Nanobody recognition of the UPF0250 protein ENK20_04230

A valine next to the last residue of the target chain offered its backbone for hydrogen bonding at the edge of a strand. The target was ENK20_04230, a UPF0250 protein from Gammaproteobacteria, and the binder was a 124-residue nanobody. All structures and binding outcomes described here came from computation, and none was measured.

Target sequence: MAGDRLELPGIEFPCDFAVKAIGPAGGGLEGEVVAVVRRHAPDLGEGAVRTRPSAGGRYLAVTVRLRARSREQLERIYRELHALESVLMVL

Starting nanobody: QVQLVESGGGLVQAGDSLRVSCAGSGFTFSSYAMGWFRQAPGKEREFVASILPDGDAFYADSVRGRFTISRDNAESMMYLQMNSLKPEDTAVYYCAASTRRKIIGRISSQYDYWGQGTQVTVSS

The two are predicted to dock like this:
């Protein structure tokens, strides 16, 4: 828990930030990911969300662009995305 | 017995290109996320790039557009092509692998195996 701190050298808040969650194709991955991010960053802009298949086609990659306001906000987002059963990797 | 071995580091001039490689053994290479991290003297280890089993790649903002991560699962190799090198890119470059099914790929503690590193030095 305490050892999984985000390493963000040189980052200054607020900043534009992109979070990506990857999971199996077929299901509600995009909706789940967006719900987590919006809970912590309710001011998501138009076009903040992009979803595409992985190169191999087995996964979807959901990218959410947000205005990040603190390291703690990002860490909560990453933790909650990682906890989703449908998510295999967060970046 | 998992092993990761980096190679291809060296001394280059600003603006040059260099490719570093990571050879993996002792695991099913195609099943795991891989990454490159770097550490300059006196600085914290810094995420550079990661690559999913299917080849999707992600980059730190400082290297986006200049570096390309790739993998050859058949040969158990991962590569980092570094173009337009700057003195700020000088560091020891480490490859890393995660055995976890779920990871936060930009966090170094999420990777279980690490190579010994290869030195990249960019002179001005």
């Amino acid at each position: 828990m305490a050892g999984d701190r985000l390493e963000l050298p040189g980052i200054e808040f607020p900043c534009d930030f992109a979070v990506k969650a990857i999971g199996p194709a077929g299901g509600g991955l995009e909706g789940e990911v967006v719900a987590v991010v919006r809970r912590h960053a309710p001011d998501l802009g138009e076009g903040a969300v992009r979803t595409r298949p992985s190169a191999g086609g087995r996964y979807l990659a959901v990218t959410v662009r947000l205005r990040a306001r603190s390291r703690e906000q990002l860490e909560r987002i990453y933790r909650e995305l990682h906890a989703l059963e449908s998510v295999l990797m967060v970046l | 017995q998992v092993q990761l071995v980096e190679s291809g580091g060296g001394l280059v001039q600003a603006g040059d290109s260099l490719r570093v490689s990571c050879a993996g053994s002792g695991f099913t290479f195609s099943s795991y996320a891989m990454g490159w991290f770097r550490q300059a003297p006196g600085k914290e280890r810094e995420f550079v790039a990661s690559i999913l089993p299917d080849g999707d790649a992600f980059y730190a903002d400082s290297v986006r557009g200049r570096f390309t991560i790739s993998r050859d699962n058949a040969e158990s190799m991962m590569y980092l092509q570094m173009n337009s090198l700057k003195p700020e890119d000088t560091a020891v470059y480490y490859c890393a692998a995660s055995t976890r099914r779920k990871i936060i790929g930009r966090i170094s503690s999420q990777y279980d195996y690490w190579g010994q590193g290869t030195q990249v030095t960019v002179s001005s």

Residues are numbered sequentially along each chain, without an antibody numbering scheme. At the start, the nanobody's CDR3 loop paired its backbone with that valine, V90, and with target L88. It also lay against target Y78 and H82 on a helix and reached the N-terminal loop at D4, L6 and E7, while CDR2 touched target I22 and S54. Each step was compared with the reference, the best design up to that point.

1. The first mutations, I107->L/S109->T, were in CDR3, where I107 rested against target D4 and L6 and S109 hydrogen-bonded to D4. Predicted binding was essentially unchanged, and the starting design remained the reference. Both new residues kept these contacts, as suited such conservative replacements. Binder Q110 lost its hydrogen bond to D4 at no evident net cost.

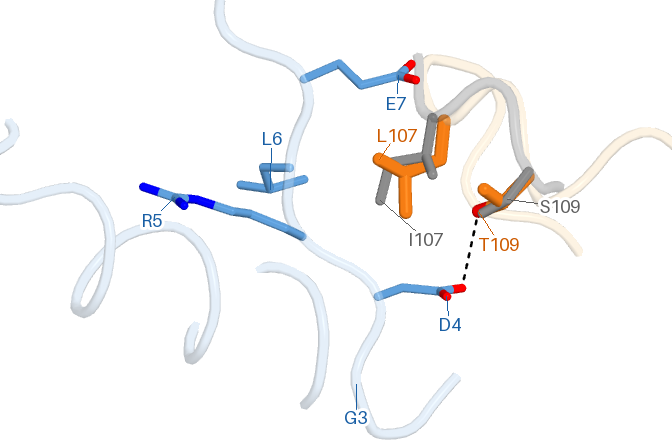
I107->L/S109->T beside target D4, L6 and E7, with old side chains in gray, new ones in orange and target residues in blue. Here and below, any dashes link polar atoms that lie close in one sampled model; the text goes by what most predictions agree on, which may be fewer bonds.

2. I107->L was then made alone, at the same contact with target D4 and L6. The modelled interface neither improved nor deteriorated appreciably, so the mutation was not kept. Leucine touched the same residues, suggesting that this contact was indifferent to where the side chain branched.

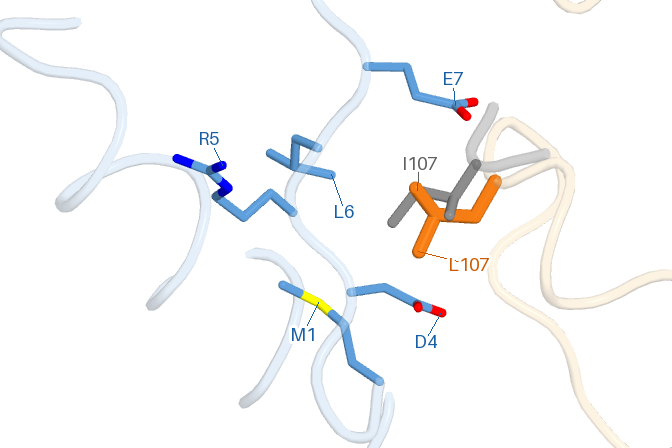
I107->L near target D4, R5 and L6.

3. I104->F replaced a CDR3 isoleucine that lay against target Y78 and H82. The mutation was predicted to weaken binding and was dropped. Phenylalanine reached target R79 and V90 as well, but binder K102 lost a backbone hydrogen bond to H82. The rigid ring may have fitted the helix less well, despite touching more of it.

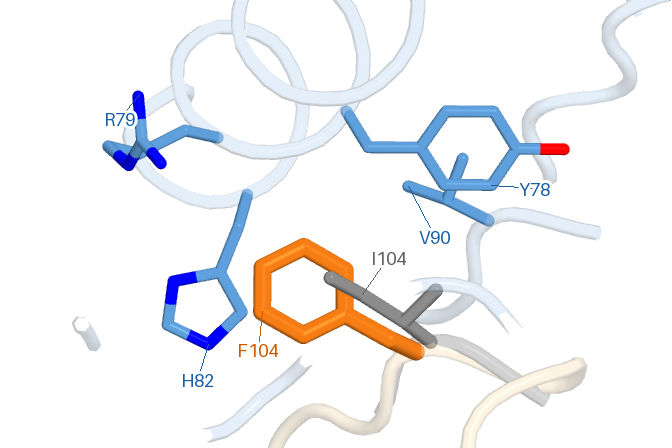
I104->F among target Y78, R79, H82 and V90.

4. A33->S/G105->L combined a CDR1 position that had no steady target contact with a CDR3 glycine whose backbone bonded to target V90. The modelled interface improved, and this design became the reference. L105 kept the backbone bond and added a contact with target M89, while S33 stayed out of steady contact. Binder K102 exchanged its backbone bond to H82 for a bond to the backbone of target V87. Covering the nonpolar methionine was a plausible source of the gain, though neither mutation was tested alone.

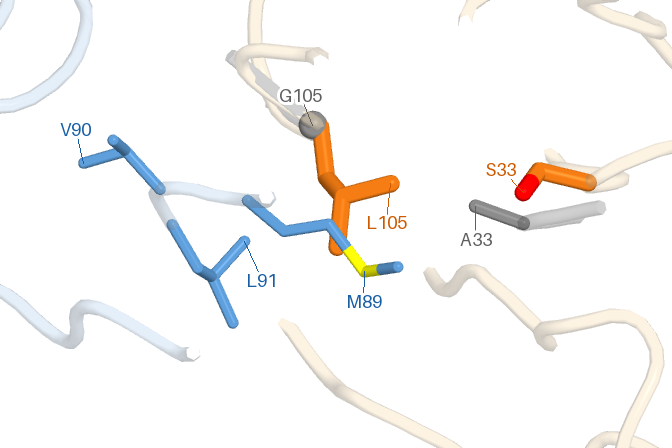
A33->S/G105->L, with target M89, V90 and L91.

5. Q110->Y changed a CDR3 glutamine that hydrogen-bonded to target D4. Predicted binding weakened, and the reference stood. Tyrosine gave up D4 and touched target H82 instead. Since the same bond had disappeared harmlessly in step 1, its loss was an incomplete explanation, and the ring itself may have been poorly accommodated.

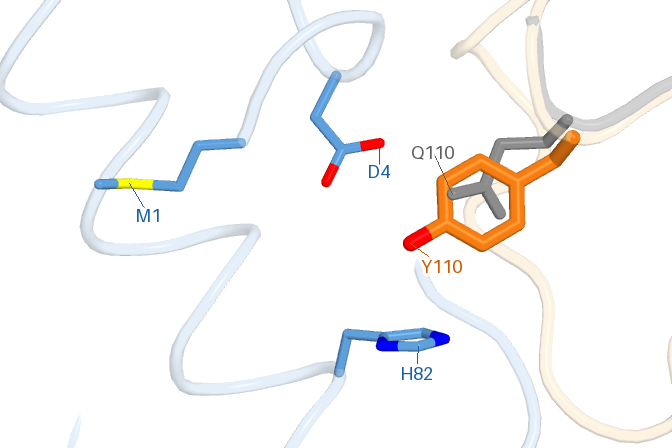
Q110->Y, with target D4 and H82.

6. K102->Q/L105->W altered CDR3 on both sides of I103 and I104. K102 had bonded to the backbone of target H82, L84 and V87 and leaned on H82 and L88, while L105 had touched M89 and paired with V90. The modelled interface deteriorated, and both mutations were discarded. Glutamine kept those hydrogen bonds, and tryptophan extended to target L91. Elsewhere, new salt bridges formed, but framework E44 and E46 lost target R5 and P9, and binder I103 lost M89. Either the larger ring or the missing positive charge could have been responsible.

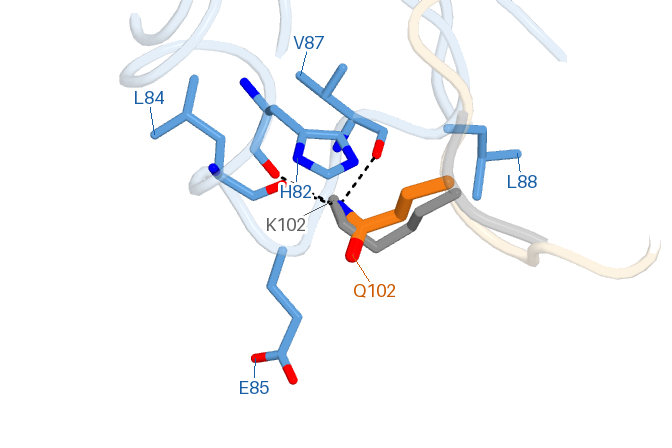
K102->Q beside target H82, L84, V87 and L88.

7. I104->H/L105->W changed the isoleucine now touching target Y78, H82 and V90, together with the leucine over M89. This pair was predicted to weaken binding and was not retained. Histidine kept the same neighbours and tryptophan again reached L91. As in step 6, CDR2 gained contacts with target R58 and Y59 while the framework let go of R5 and P9. The shared tryptophan was a suspect, but a polar ring at 104 could also have been costly.

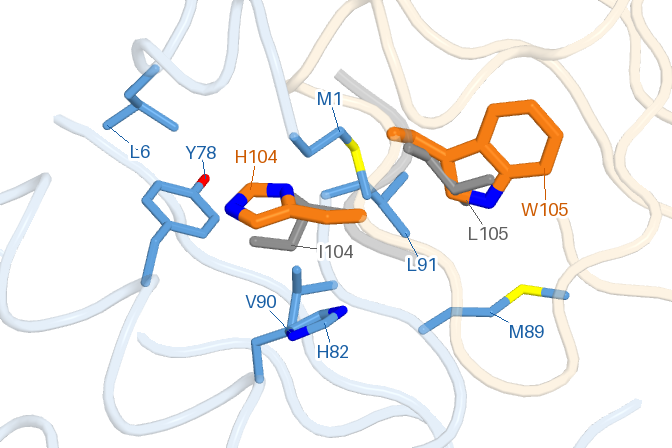
I104->H/L105->W against target Y78, H82, M89, V90 and L91.

8. S108->N/S109->K replaced CDR3 serines that hydrogen-bonded to target E7 and D4, respectively. The outcome was weaker predicted binding, which left the reference in place. K109 formed a salt bridge with D4, but N108 only grazed E7, and the framework contacts with R5 and P9 were again lost. The new charge pair apparently did not make up for the looser hold on the N-terminal loop.

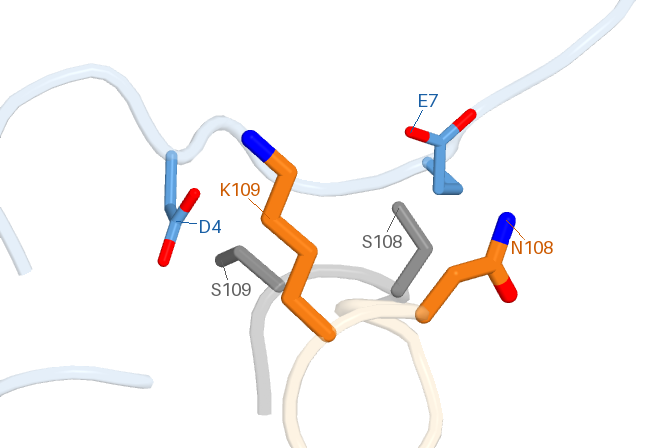
S108->N/S109->K facing target D4 and E7.

9. F58->D/S109->G changed a CDR2 phenylalanine lying against target K20, I22 and L91, and the serine bonded to D4. The modelled interface improved greatly, making this the new reference. The nanobody shifted its pose: D58 touched only L91, G109 made a backbone hydrogen bond with target G3, and framework F47 moved from L91 to E7 and P9. Binder R106 lost its hydrogen bond to Y78 and its contact with L91. Smaller side chains may have allowed a better overall seating, but the contributions of the two mutations could not be separated.

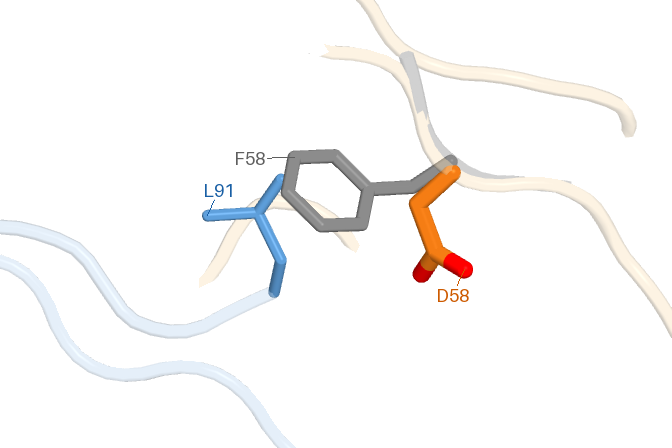
F58->D near target L91, with the old binder laid onto the new pose.

10. I107->L/G109->H acted on the isoleucine now beside target D4 and R5 and the glycine paired with G3. Predicted binding weakened sharply, and the pair was rejected. L107 touched target M1, D4 and L6, while H109 hydrogen-bonded to D4 and no longer paired with G3. Histidine was the likelier cause, since leucine had been neutral in step 2, although that comparison preceded the change of pose.

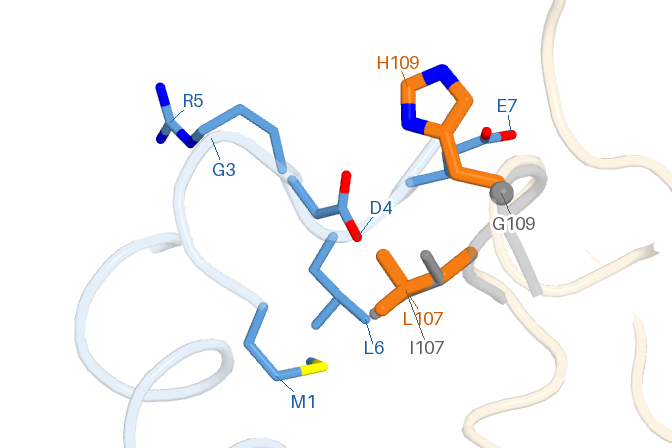
I107->L/G109->H along target M1, G3, D4 and L6.

11. L52->V shortened a CDR2 side chain that touched target M89 and L91. This mutation was predicted to strengthen binding and was carried into the reference. Valine kept both contacts and added target I22, and neighbouring binder P53 came against M89. The compact side chain probably let CDR2 settle closer to the nonpolar face of the strands.

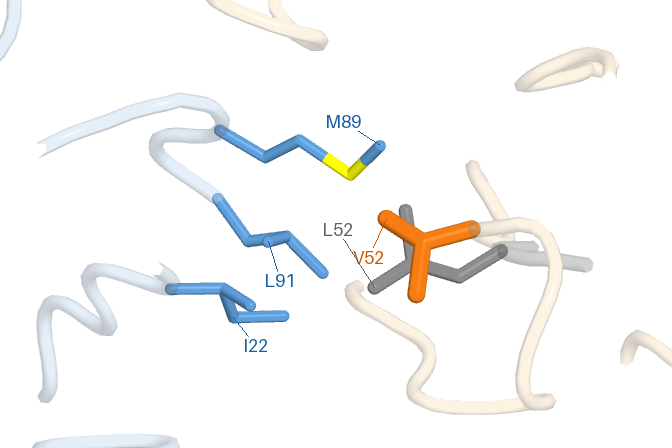
L52->V against target I22, M89 and L91.

12. G109->N added a side chain at the position whose backbone bonded to target G3. Predicted binding stayed about level, so glycine was retained. Asparagine preserved that bond, added another to the G3 backbone and touched D4, while binder R101 lost contact with target L88. Glycine was thus dispensable here, and the contrast with step 10 suggested that preserving the G3 pairing mattered more.

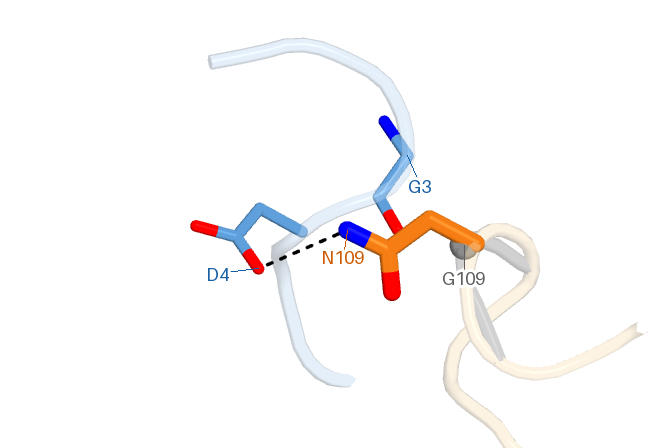
G109->N beside target G3 and D4.

13. R106->G/I107->Y changed adjacent CDR3 residues. R106 had lain against target L6, L8, F17 and Y78 and bonded to the backbone of E7, while I107 had touched D4. The modelled interface deteriorated severely, and the reference was unchanged. No reliable pose emerged, so new contacts could not be assigned. Removing the arginine plausibly emptied the space between the N-terminal loop and the helix, though the tyrosine may also have interfered.

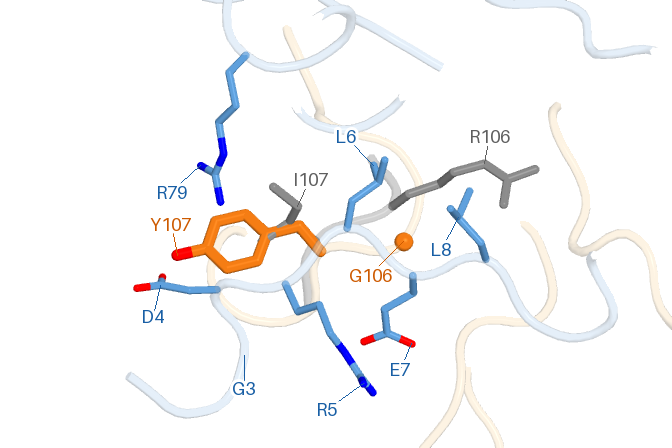
R106->G/I107->Y near target D4, L6, E7 and L8, with the variant laid onto the earlier design's pose.

14. D54->M/K102->L replaced the CDR2 aspartate bonded to target S54 and the A55 backbone, and the lysine bonded to the backbone of H82, L84 and V87. Binding was predicted to be much weaker, and neither mutation was kept. In a shifted pose, M54 touched target I22, Y59 and M89, and L102 touched Y78, H82 and V90. Framework contacts with E7 and P9 disappeared. Leucine could not donate the lysine's hydrogen bonds at the end of the helix, which may have unseated the loop, but the aspartate was lost at the same time.

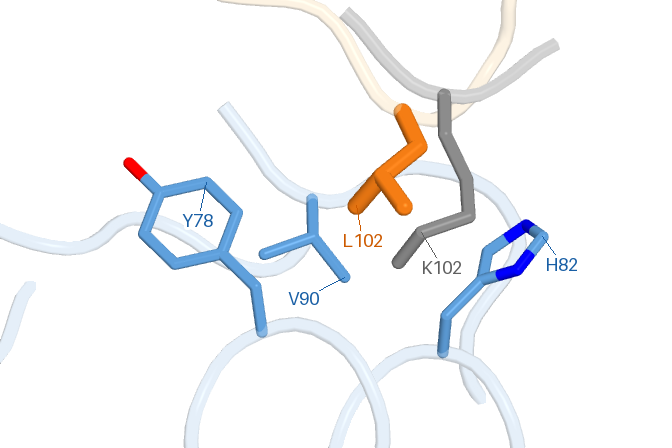
K102->L with target Y78, H82 and V90, the old binder laid onto the new pose.

15. R106->Y/G109->A changed the arginine among target L6, L8, F17 and Y78, and the glycine paired with G3. A steep fall in predicted binding ruled the variant out. The complex could not be modelled with confidence. Because position 109 had accepted asparagine, suspicion fell mainly on the tyrosine, whose ring might not have followed the path of a long, flexible arginine.

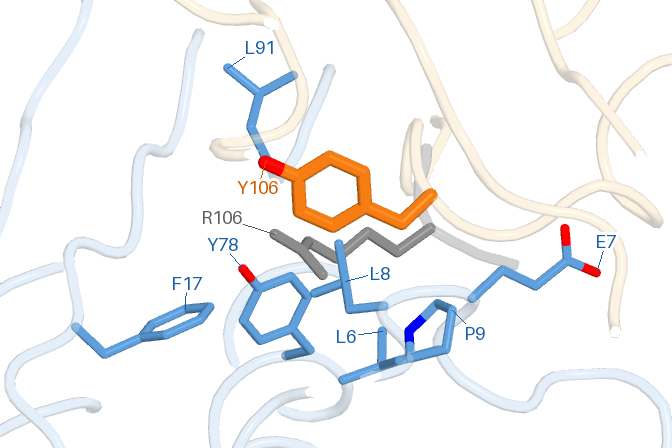
R106->Y among target L6, E7, L8, F17 and Y78.

16. D58->W/K102->L replaced the aspartate next to target L91 and the lysine at the end of the target helix. The modelled interface deteriorated markedly, and the reference stood. Again there was no dependable pose. Renewed bulk at 58 and the loss of hydrogen bonding at 102 were both plausible causes.

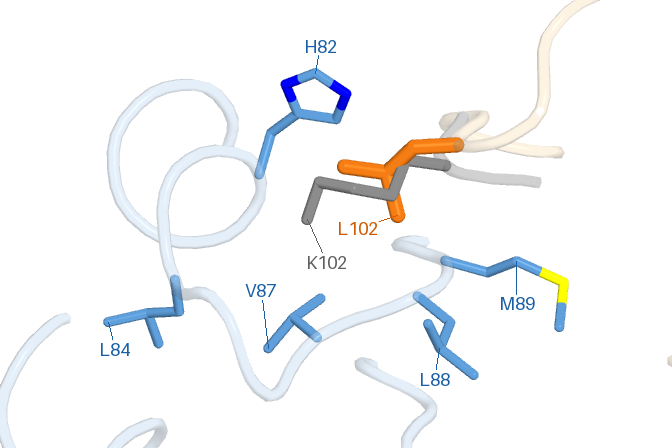
K102->L near target H82, L84, V87 and L88.

The best design was that of step 11, carrying A33->S/L52->V/F58->D/G105->L/S109->G. Its interface was modelled with confidence, and it was predicted to bind far more strongly than the starting nanobody.

Final nanobody: QVQLVESGGGLVQAGDSLRVSCAGSGFTFSSYSMGWFRQAPGKEREFVASIVPDGDADYADSVRGRFTISRDNAESMMYLQMNSLKPEDTAVYYCAASTRRKIILRISGQYDYWGQGTQVTVSS

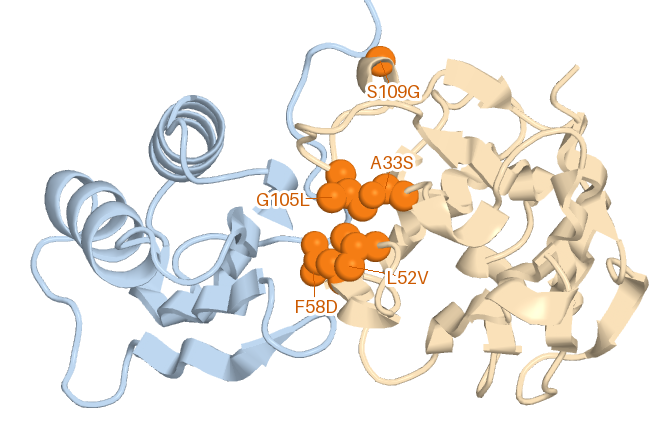
The final complex, with the target in pale blue, the binder in pale orange and side chains that differ from the start as orange spheres.

The predictions favored a binder that paired with the target's strand edge at L88 and V90 through the backbone of I103 and L105, with aliphatic side chains at 104 against Y78 and H82 and at 105 near M89 and L91. On either side, they favored lysine at 102, bonding to the backbone at the helix end, and arginine at 106, lying against L6, L8, F17 and Y78. Both assignments rested on paired mutations.

In CDR2, the preferred design had compact valine at 52 over target I22, M89 and L91, and aspartate at 58. Binder D54 bonded to target S54, and D56 formed salt bridges with target K20 and R52. The target's N-terminal loop was held by serine at 108 on E7, by glycine or asparagine at 109 on G3, and by framework residues around R5, E7 and P9. The variants to avoid, as modelled, were those that introduced rings along CDR3, replaced K102 or R106, or gained local contacts while releasing that loop.